The binder covered a surface made mostly of β-strands, where acidic and basic side chains surrounded a proline and its nonpolar neighbors. This surface belonged to a bacterial putative ATP-dependent zinc protease domain-containing protein, and the binder was a 113-residue nanobody.

Target sequence: MHLLKSLPLALLLSATALPAAIAETSGPVYGWIEKGLIQPENIPVKIKLDTGALTSSLDAKDLQRFERDGDEWVRFNVELTDGDTGKLVDSPFERRVVRNVKVRGAGGAERRPVVMMQICIGKRIYDEEFSLKNRSKMNYPVLIGRRTLGRLGLVDVSRTFTVDPKCARSNAAR

Starting nanobody: DVQLQASGGGSVQAGGSLRLSCVASQNVSSFWAVGWYRQVPGSQRERVALILDDKLKYAGSVEGRFTISRDNAKNSIYLQMNNLKPEDSAVYYCRAWLRGAYWGQGTQVTVSS

A model of the two together, with the target as the first chain:
Amino acid sequence: MHLLKSLPLALLLSATALPAAIAETSGPVYGWIEKGLIQPENIPVKIKLDTGALTSSLDAKDLQRFERDGDEWVRFNVELTDGDTGKLVDSPFERRVVRNVKVRGAGGAERRPVVMMQICIGKRIYDEEFSLKNRSKMNYPVLIGRRTLGRLGLVDVSRTFTVDPKCARSNAAR
Amino acid sequence: DVQLQASGGGSVQAGGSLRLSCVASQNVSSFWAVGWYRQVPGSQRERVALILDDKLKYAGSVEGRFTISRDNAKNSIYLQMNNLKPEDSAVYYCRAWLRGAYWGQGTQVTVSS
């Protein structure tokens, strides 16, 4: 008469390994040129994702500095020509100067105002510092620098126009 | 709080004229920018005309046909529209900038061929 000792129940194994999910390995991937919408007007712009720049920049026309309530302010126009229709899309802005940056050029030092601007890229609105400069006609009125790229995602230098900007629209500001 | 009241829309045959008016609740000379925008259903509002400080700016499609002006005595912003075309049909909005940006209510313009 044999006592059958049960096998130890063991167990488990849970596998300890949860398989890593097949996780996406990184955040979104953008081309080195994308479309954006300058807020709140939803002004369509071509943006260059510029890994060579630290701070973003915006082409600002008709720049005028003034003082309000002890703070420095600027007024400027964002002017764009729609490449398909030839229509000039523009809007005036006024913004508080959050700091000035000194830029050296052939004619000596220049002070550029830095302001906060909101831009829709992909599905998100980015509230970022932009240095303002009046550039001659440029293909890229907006350069997105590394401070913003670090929150945006990866840049694929072989691609362009990979996403359309689709941020929630707020009509309350209008 | 700035209030803007646009009026003067209506129906007109191609080649006709309309004058839009926008009355402000405060002195229009205090606005550092004023403009007229238009929108067709399904599209964004586009700038038609703008006074930015002392500069006049027009959309290319209306240049030479439309004239923006302001009248400080009447607290009004105007858009004179001449030689109207069917593609000018839209809802027109006046806009002004003081400490913020303000919209008027829309006025419909319809140009029949």

All structures and binding effects described here were computed, not measured. Numbering is sequential along each chain and follows no antibody scheme. Each step mutated the best binder so far, called the parent.

## Step 1: Trp32Tyr

The Trp32Tyr variant was predicted to bind worse and was dropped. In CDR1, Trp32 lay against target Arg75, Pro92, Phe93 and Glu94, hydrogen bonding to the last. Tyrosine kept these neighbors and bonded to the Glu94 backbone, but the pose shifted. Contacts with target Lys87, Gln64 and Arg68 were lost, which may explain the decline.

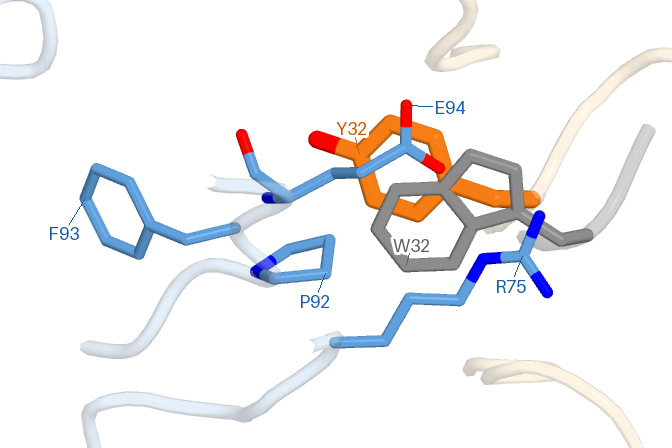
Trp32Tyr, with the old side chain gray, the new one orange, and target Arg75, Pro92, Phe93 and Glu94 blue. Here and below, any dashes link polar atoms that lie close in one sampled model; the text goes by what most predictions agree on, which may be fewer bonds.

## Step 2: Leu52Lys

All told, the Leu52Lys variant had far weaker predicted binding. Leu52, in CDR2, had rested against target Asp62 and Pro92, whereas lysine gave no reliable complex. Burying a charge beside proline probably cost more than the aspartate could repay.

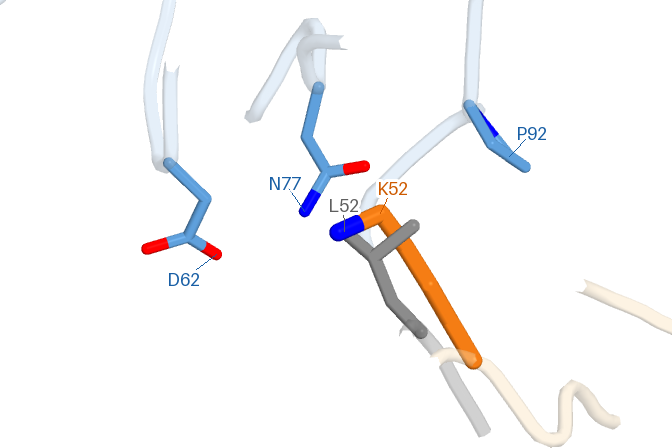
Leu52Lys beside target Asp62, Asn77 and Pro92.

## Step 3: Leu52Phe

Leu52Phe, placed in the parent, shifted predicted binding favorably and was kept. The ring retained leucine's contacts and also reached target Arg75, Phe76 and Asn77. This broader packing apparently outweighed a lost salt bridge between binder Glu46 and target Lys87.

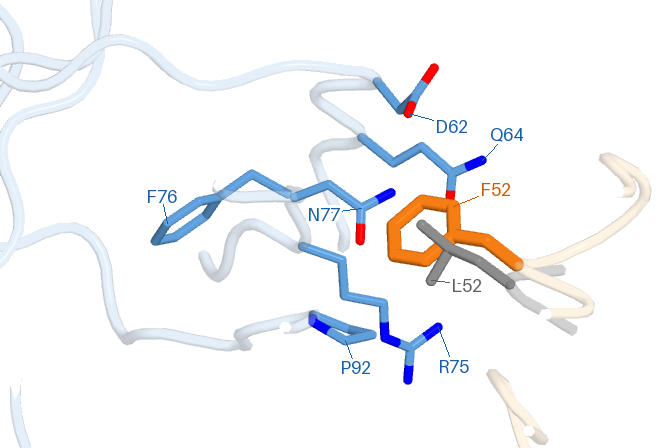
Leu52Phe among target Asp62, Gln64, Arg75, Phe76, Asn77 and Pro92.

## Step 4: Asp53Asn and Ala59Phe

The Asp53Asn and Ala59Phe variant was discarded, with far worse computed binding. Asp53 had packed against and hydrogen bonded to target Gln64, while Ala59 grazed target Leu88. No dependable arrangement emerged, and either the lost charge or the added bulk could have been responsible.

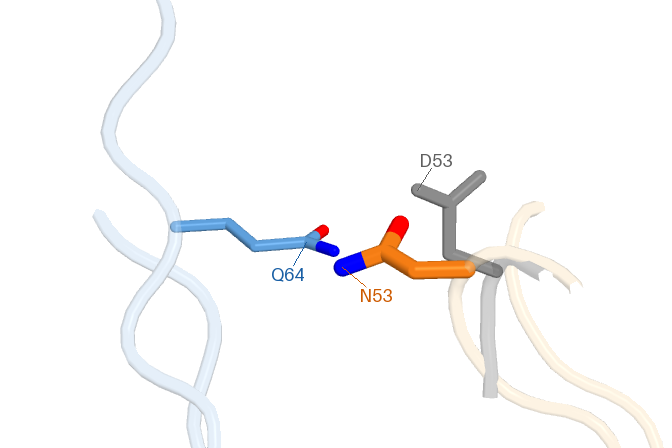
Asp53Asn overlaid on the parent's pose, near target Gln64.

## Step 5: Arg99Leu

Overall, the Arg99Leu variant was expected to bind more weakly. In CDR3, Arg99 had leaned on target Arg68 despite their like charges and formed a salt bridge with target Asp69. Leucine only brushed target Arg68 and Glu94, so removing the repulsion seemingly did not make up for the lost contacts.

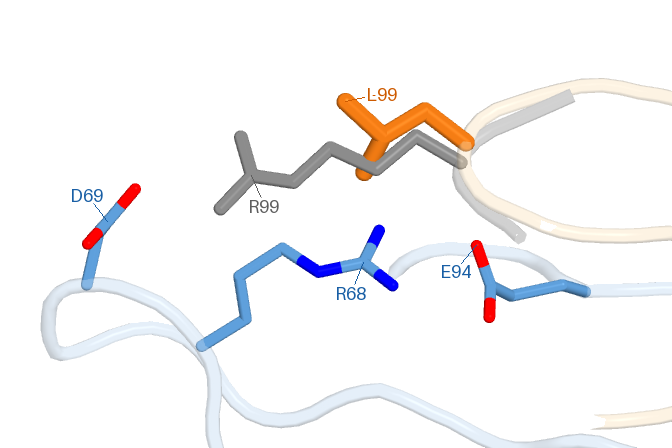
Arg99Leu with target Arg68, Asp69 and Glu94.

## Step 6: Trp32Ser and Leu98Val

Introducing Trp32Ser and Leu98Val into the parent sharply reduced predicted binding. The variant could not be placed with confidence. Leu98 had only skimmed target Arg68 and Glu94, making loss of the well-packed Trp32 ring a plausible cause, although neither mutation was tested alone.

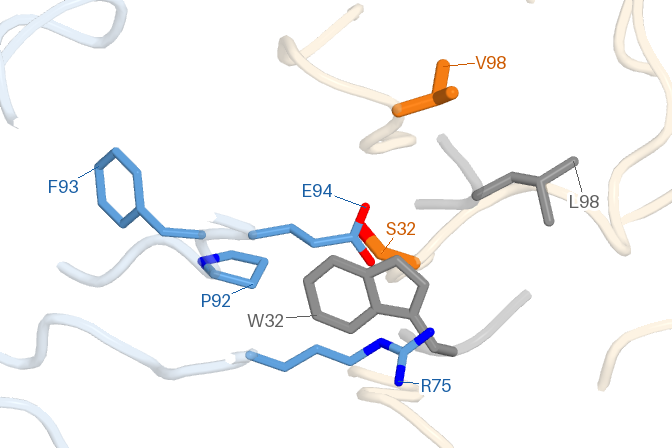
Trp32Ser and Leu98Val with target Arg75, Pro92, Phe93 and Glu94.

## Step 7: Tyr58Gly and Arg95Asp

The Tyr58Gly and Arg95Asp variant bound far worse in the model and was dropped. Binder Arg95 had formed a salt bridge with target Glu41, while Tyr58 had no lasting contact. Charge reversal may have repelled Glu41, or glycine may have loosened CDR2, but the complex was too uncertain to tell.

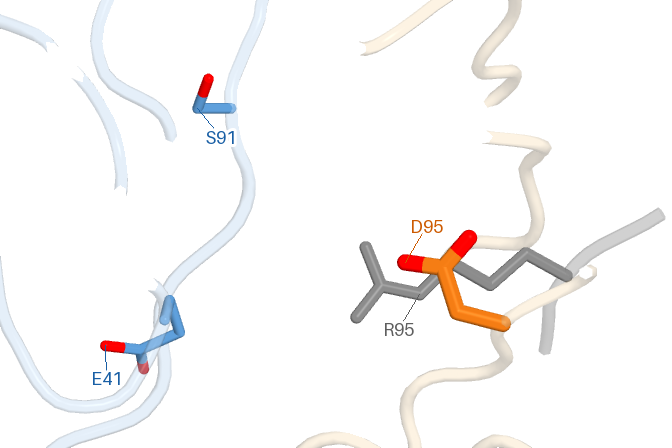
Arg95Asp near target Glu41 and Ser91.

## Step 8: Trp97Ser

On balance, the Trp97Ser variant was predicted to bind more strongly, and it became the parent. Tryptophan had pressed against target Pro92, which serine scarcely reached. However, binder Ala33 now met Pro92, Arg47 gained a salt bridge to target Glu79, and Phe52 reached target Gln64. Removing bulk from CDR3 may have let the surrounding surface settle closer.

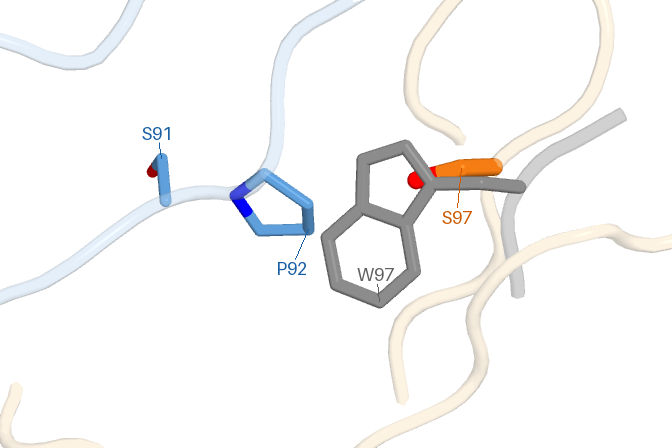
Trp97Ser beside target Ser91 and Pro92.

## Step 9: Arg99Phe

Arg99Phe, placed in the new parent, shifted computed binding very unfavorably. By now Arg99 merely sat near the like-charged target Arg68, yet replacing it left no trustworthy pose. The contacts did not explain this loss.

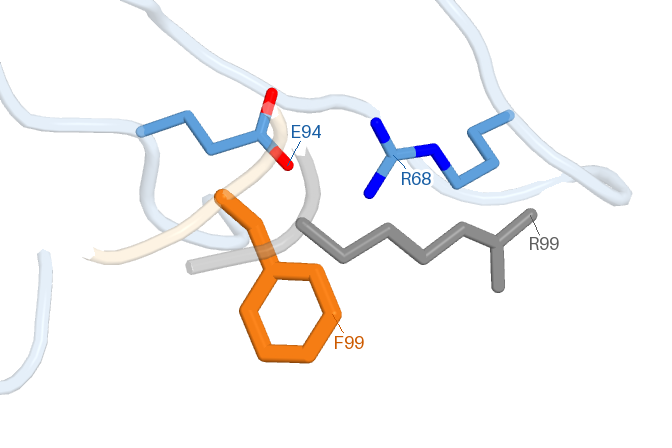
Arg99Phe overlaid on the parent's pose, near target Arg68 and Glu94.

## Step 10: Lys57Val and Ala101Trp

The Lys57Val and Ala101Trp variant was rejected for far worse predicted binding. Lys57 had formed salt bridges with target Asp62 and Glu79, which valine could not supply. Ala101 had lightly touched target Glu41, where tryptophan might crowd the interface. Either mutation could account for the unsettled complex.

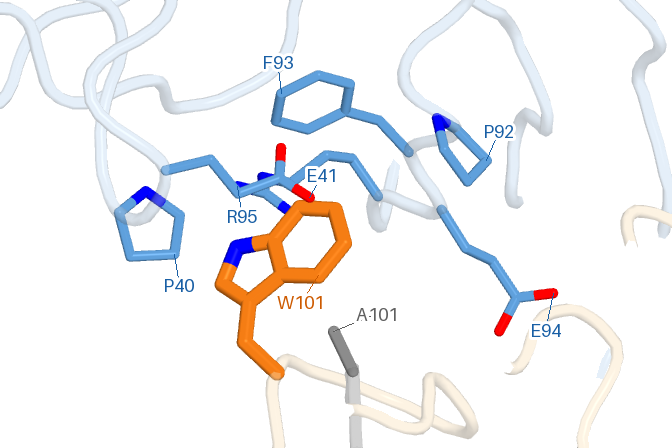
Ala101Trp with the target's Pro40, Glu41, Pro92, Phe93, Glu94 and Arg95.

## Step 11: Leu50Val

All told, the Leu50Val variant had much weaker modelled binding. Leu50 had made only glancing contact with target Asn77, Asp90 and Pro92, yet valine gave no convincing complex. Its shorter, β-branched side chain may have disturbed neighboring residues, but the contacts alone offered little explanation.

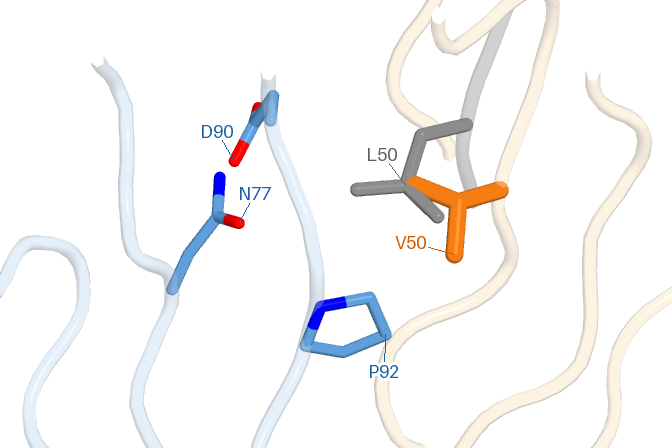
Leu50Val beside target Asn77, Asp90 and Pro92.

## Step 12: Leu98Asp

In the parent, Leu98Asp lowered expected binding steeply. Leu98 had just reached target Glu94, and the variant had no well-defined placement. Repulsion between the two carboxylates was one possible reason.

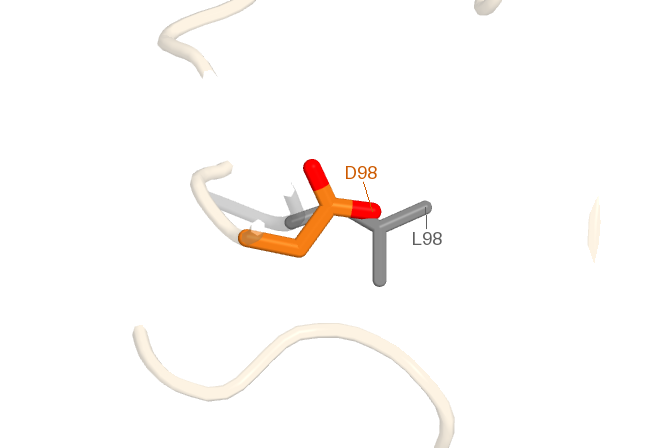
Leu98Asp overlaid on the parent's pose, with no target residue close enough to draw.

## Step 13: Phe52Val

The Phe52Val variant was predicted to bind far worse and was set aside. Phe52 had spanned target Asp62, Gln64, Arg75, Phe76, Asn77 and Pro92. Valine was presumably too small to cover this patch, and no reliable pose remained.

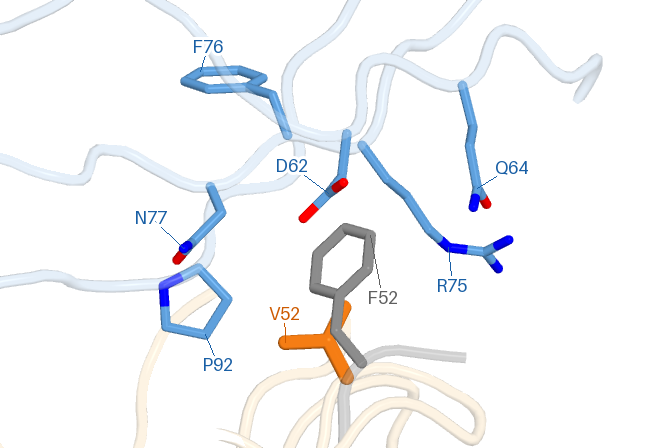
Phe52Val among target Asp62, Gln64, Arg75, Phe76, Asn77 and Pro92.

## Step 14: Arg95Met

Overall, the Arg95Met variant bound far more weakly in the calculation. Binder Arg95 had paired with target Glu41 and lain against target Pro92. Methionine offered a long chain without the charge, and the resulting uncertain complex suggested that the salt bridge mattered.

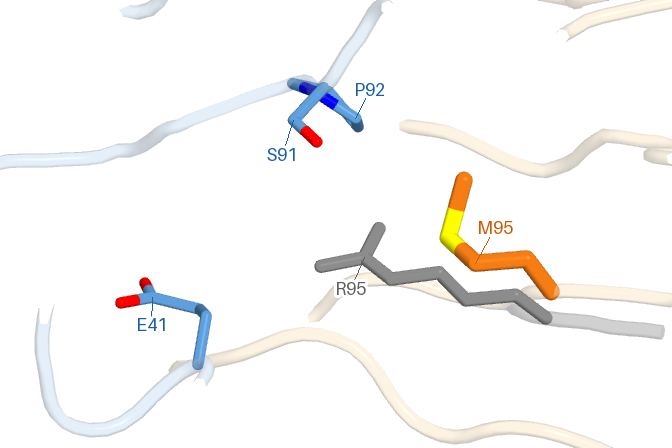
Arg95Met near target Glu41, Ser91 and Pro92.

## Step 15: Phe52Met and Ala101Arg

Adding Phe52Met and Ala101Arg to the parent greatly weakened predicted binding. Flexible methionine may have replaced the ring's broad packing poorly, or arginine may have fitted badly near target Glu41 despite its complementary charge. No dependable structure emerged, and the two effects could not be separated.

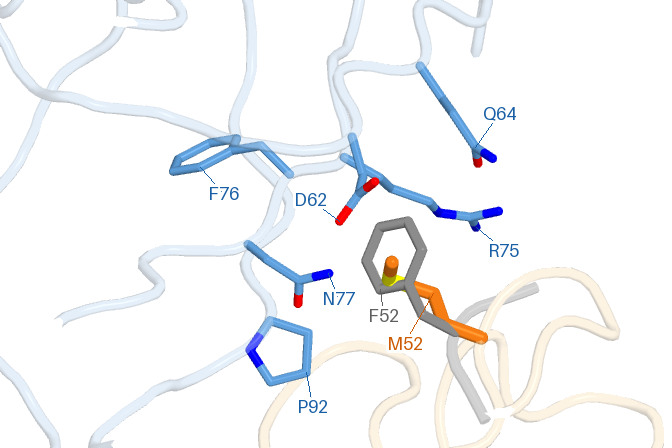
Phe52Met overlaid on the parent's pose, among target Asp62, Gln64, Arg75, Phe76, Asn77 and Pro92.

## Step 16: Trp32Phe and Asp54Thr

The Trp32Phe and Asp54Thr variant was kept, with better predicted binding. Phe32 preserved the packing against target Arg75, Pro92, Phe93 and Glu94 without the hydrogen bond, while neither residue at binder position 54 made steady contact. Binder Tyr37 gained packing against target Asp90, and binder Arg95 exchanged its Pro92 contact for a hydrogen bond to target Ser91. Binder Trp103 lost its packing against target Glu41. A smaller ring or less negative charge near an acidic surface might have helped, but neither mutation could be credited alone.

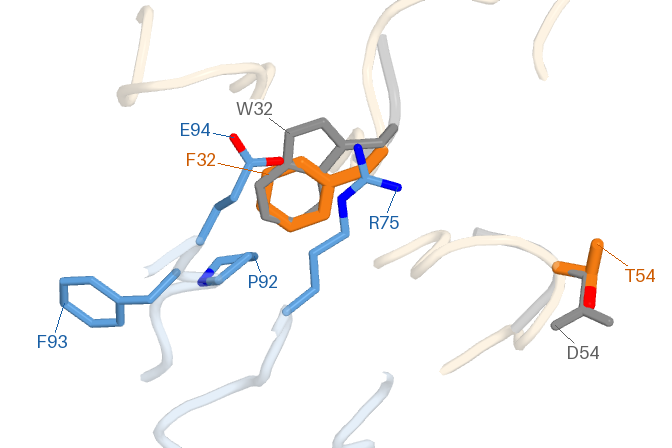
Trp32Phe and Asp54Thr with target Arg75, Pro92, Phe93 and Glu94.

## Step 17: Gly100Arg

On balance, the Gly100Arg variant was expected to bind more weakly and was dropped. Neither residue engaged the target steadily, and binder Arg95 and Trp103 actually gained packing against target Ser91 and Glu41, respectively. The contacts thus left the decline unexplained, though CDR3 may have benefited from glycine's backbone freedom.

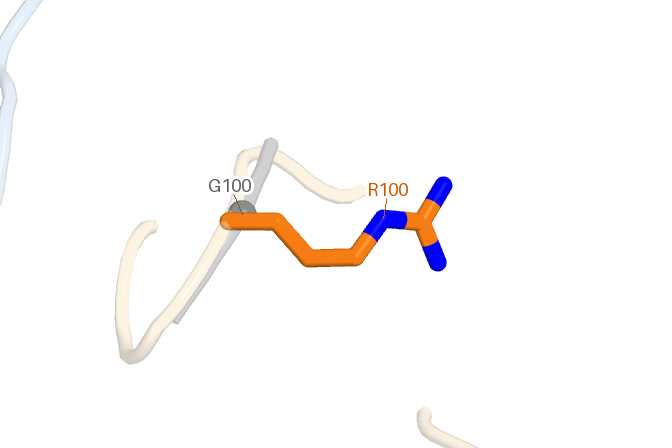
Gly100Arg, with no target residue close enough to draw.

## The resulting interface

The best design carried Trp32Phe, Leu52Phe, Asp54Thr and Trp97Ser. It was predicted to bind far better than the starting nanobody, through a confidently modelled interface.

Final nanobody: DVQLQASGGGSVQAGGSLRLSCVASQNVSSFFAVGWYRQVPGSQRERVALIFDTKLKYAGSVEGRFTISRDNAKNSIYLQMNNLKPEDSAVYYCRASLRGAYWGQGTQVTVSS

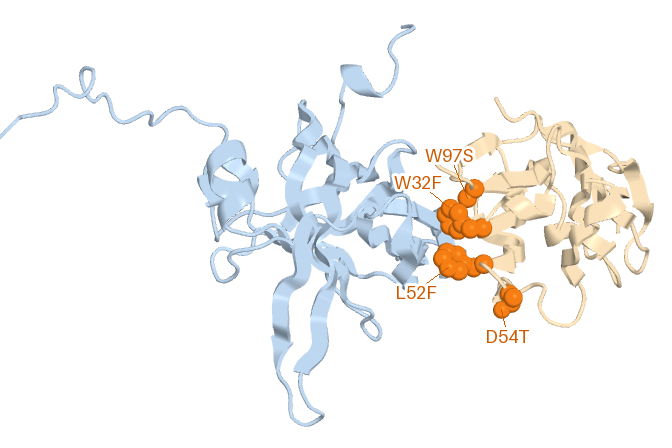
The final complex, with the target pale blue, the binder pale orange, and side chains that differ from the start as orange spheres.

The predictions favored aromatic packing around target Pro92, bordered by complementary charges. Phenylalanine was the best residue tried at binder position 52. At position 32, tryptophan outperformed tyrosine, and phenylalanine served well alongside Thr54. At position 97, small serine was preferred to tryptophan. Positive binder side chains met the target's acids: Arg47 paired with Glu79 and Asp90, Lys55 with Asp62, Lys57 with Asp62 and Glu79, and Arg95 with Glu41. Of these, only Arg95 was tested alone.

The predictions argued against lysine or valine at binder position 52, shortening Leu50, neutralizing Arg95, placing an acid at 98, making Arg99 hydrophobic, and replacing Gly100 with arginine. Several of those residues hardly met the target, so sparse contact was a poor guide to which positions could safely change.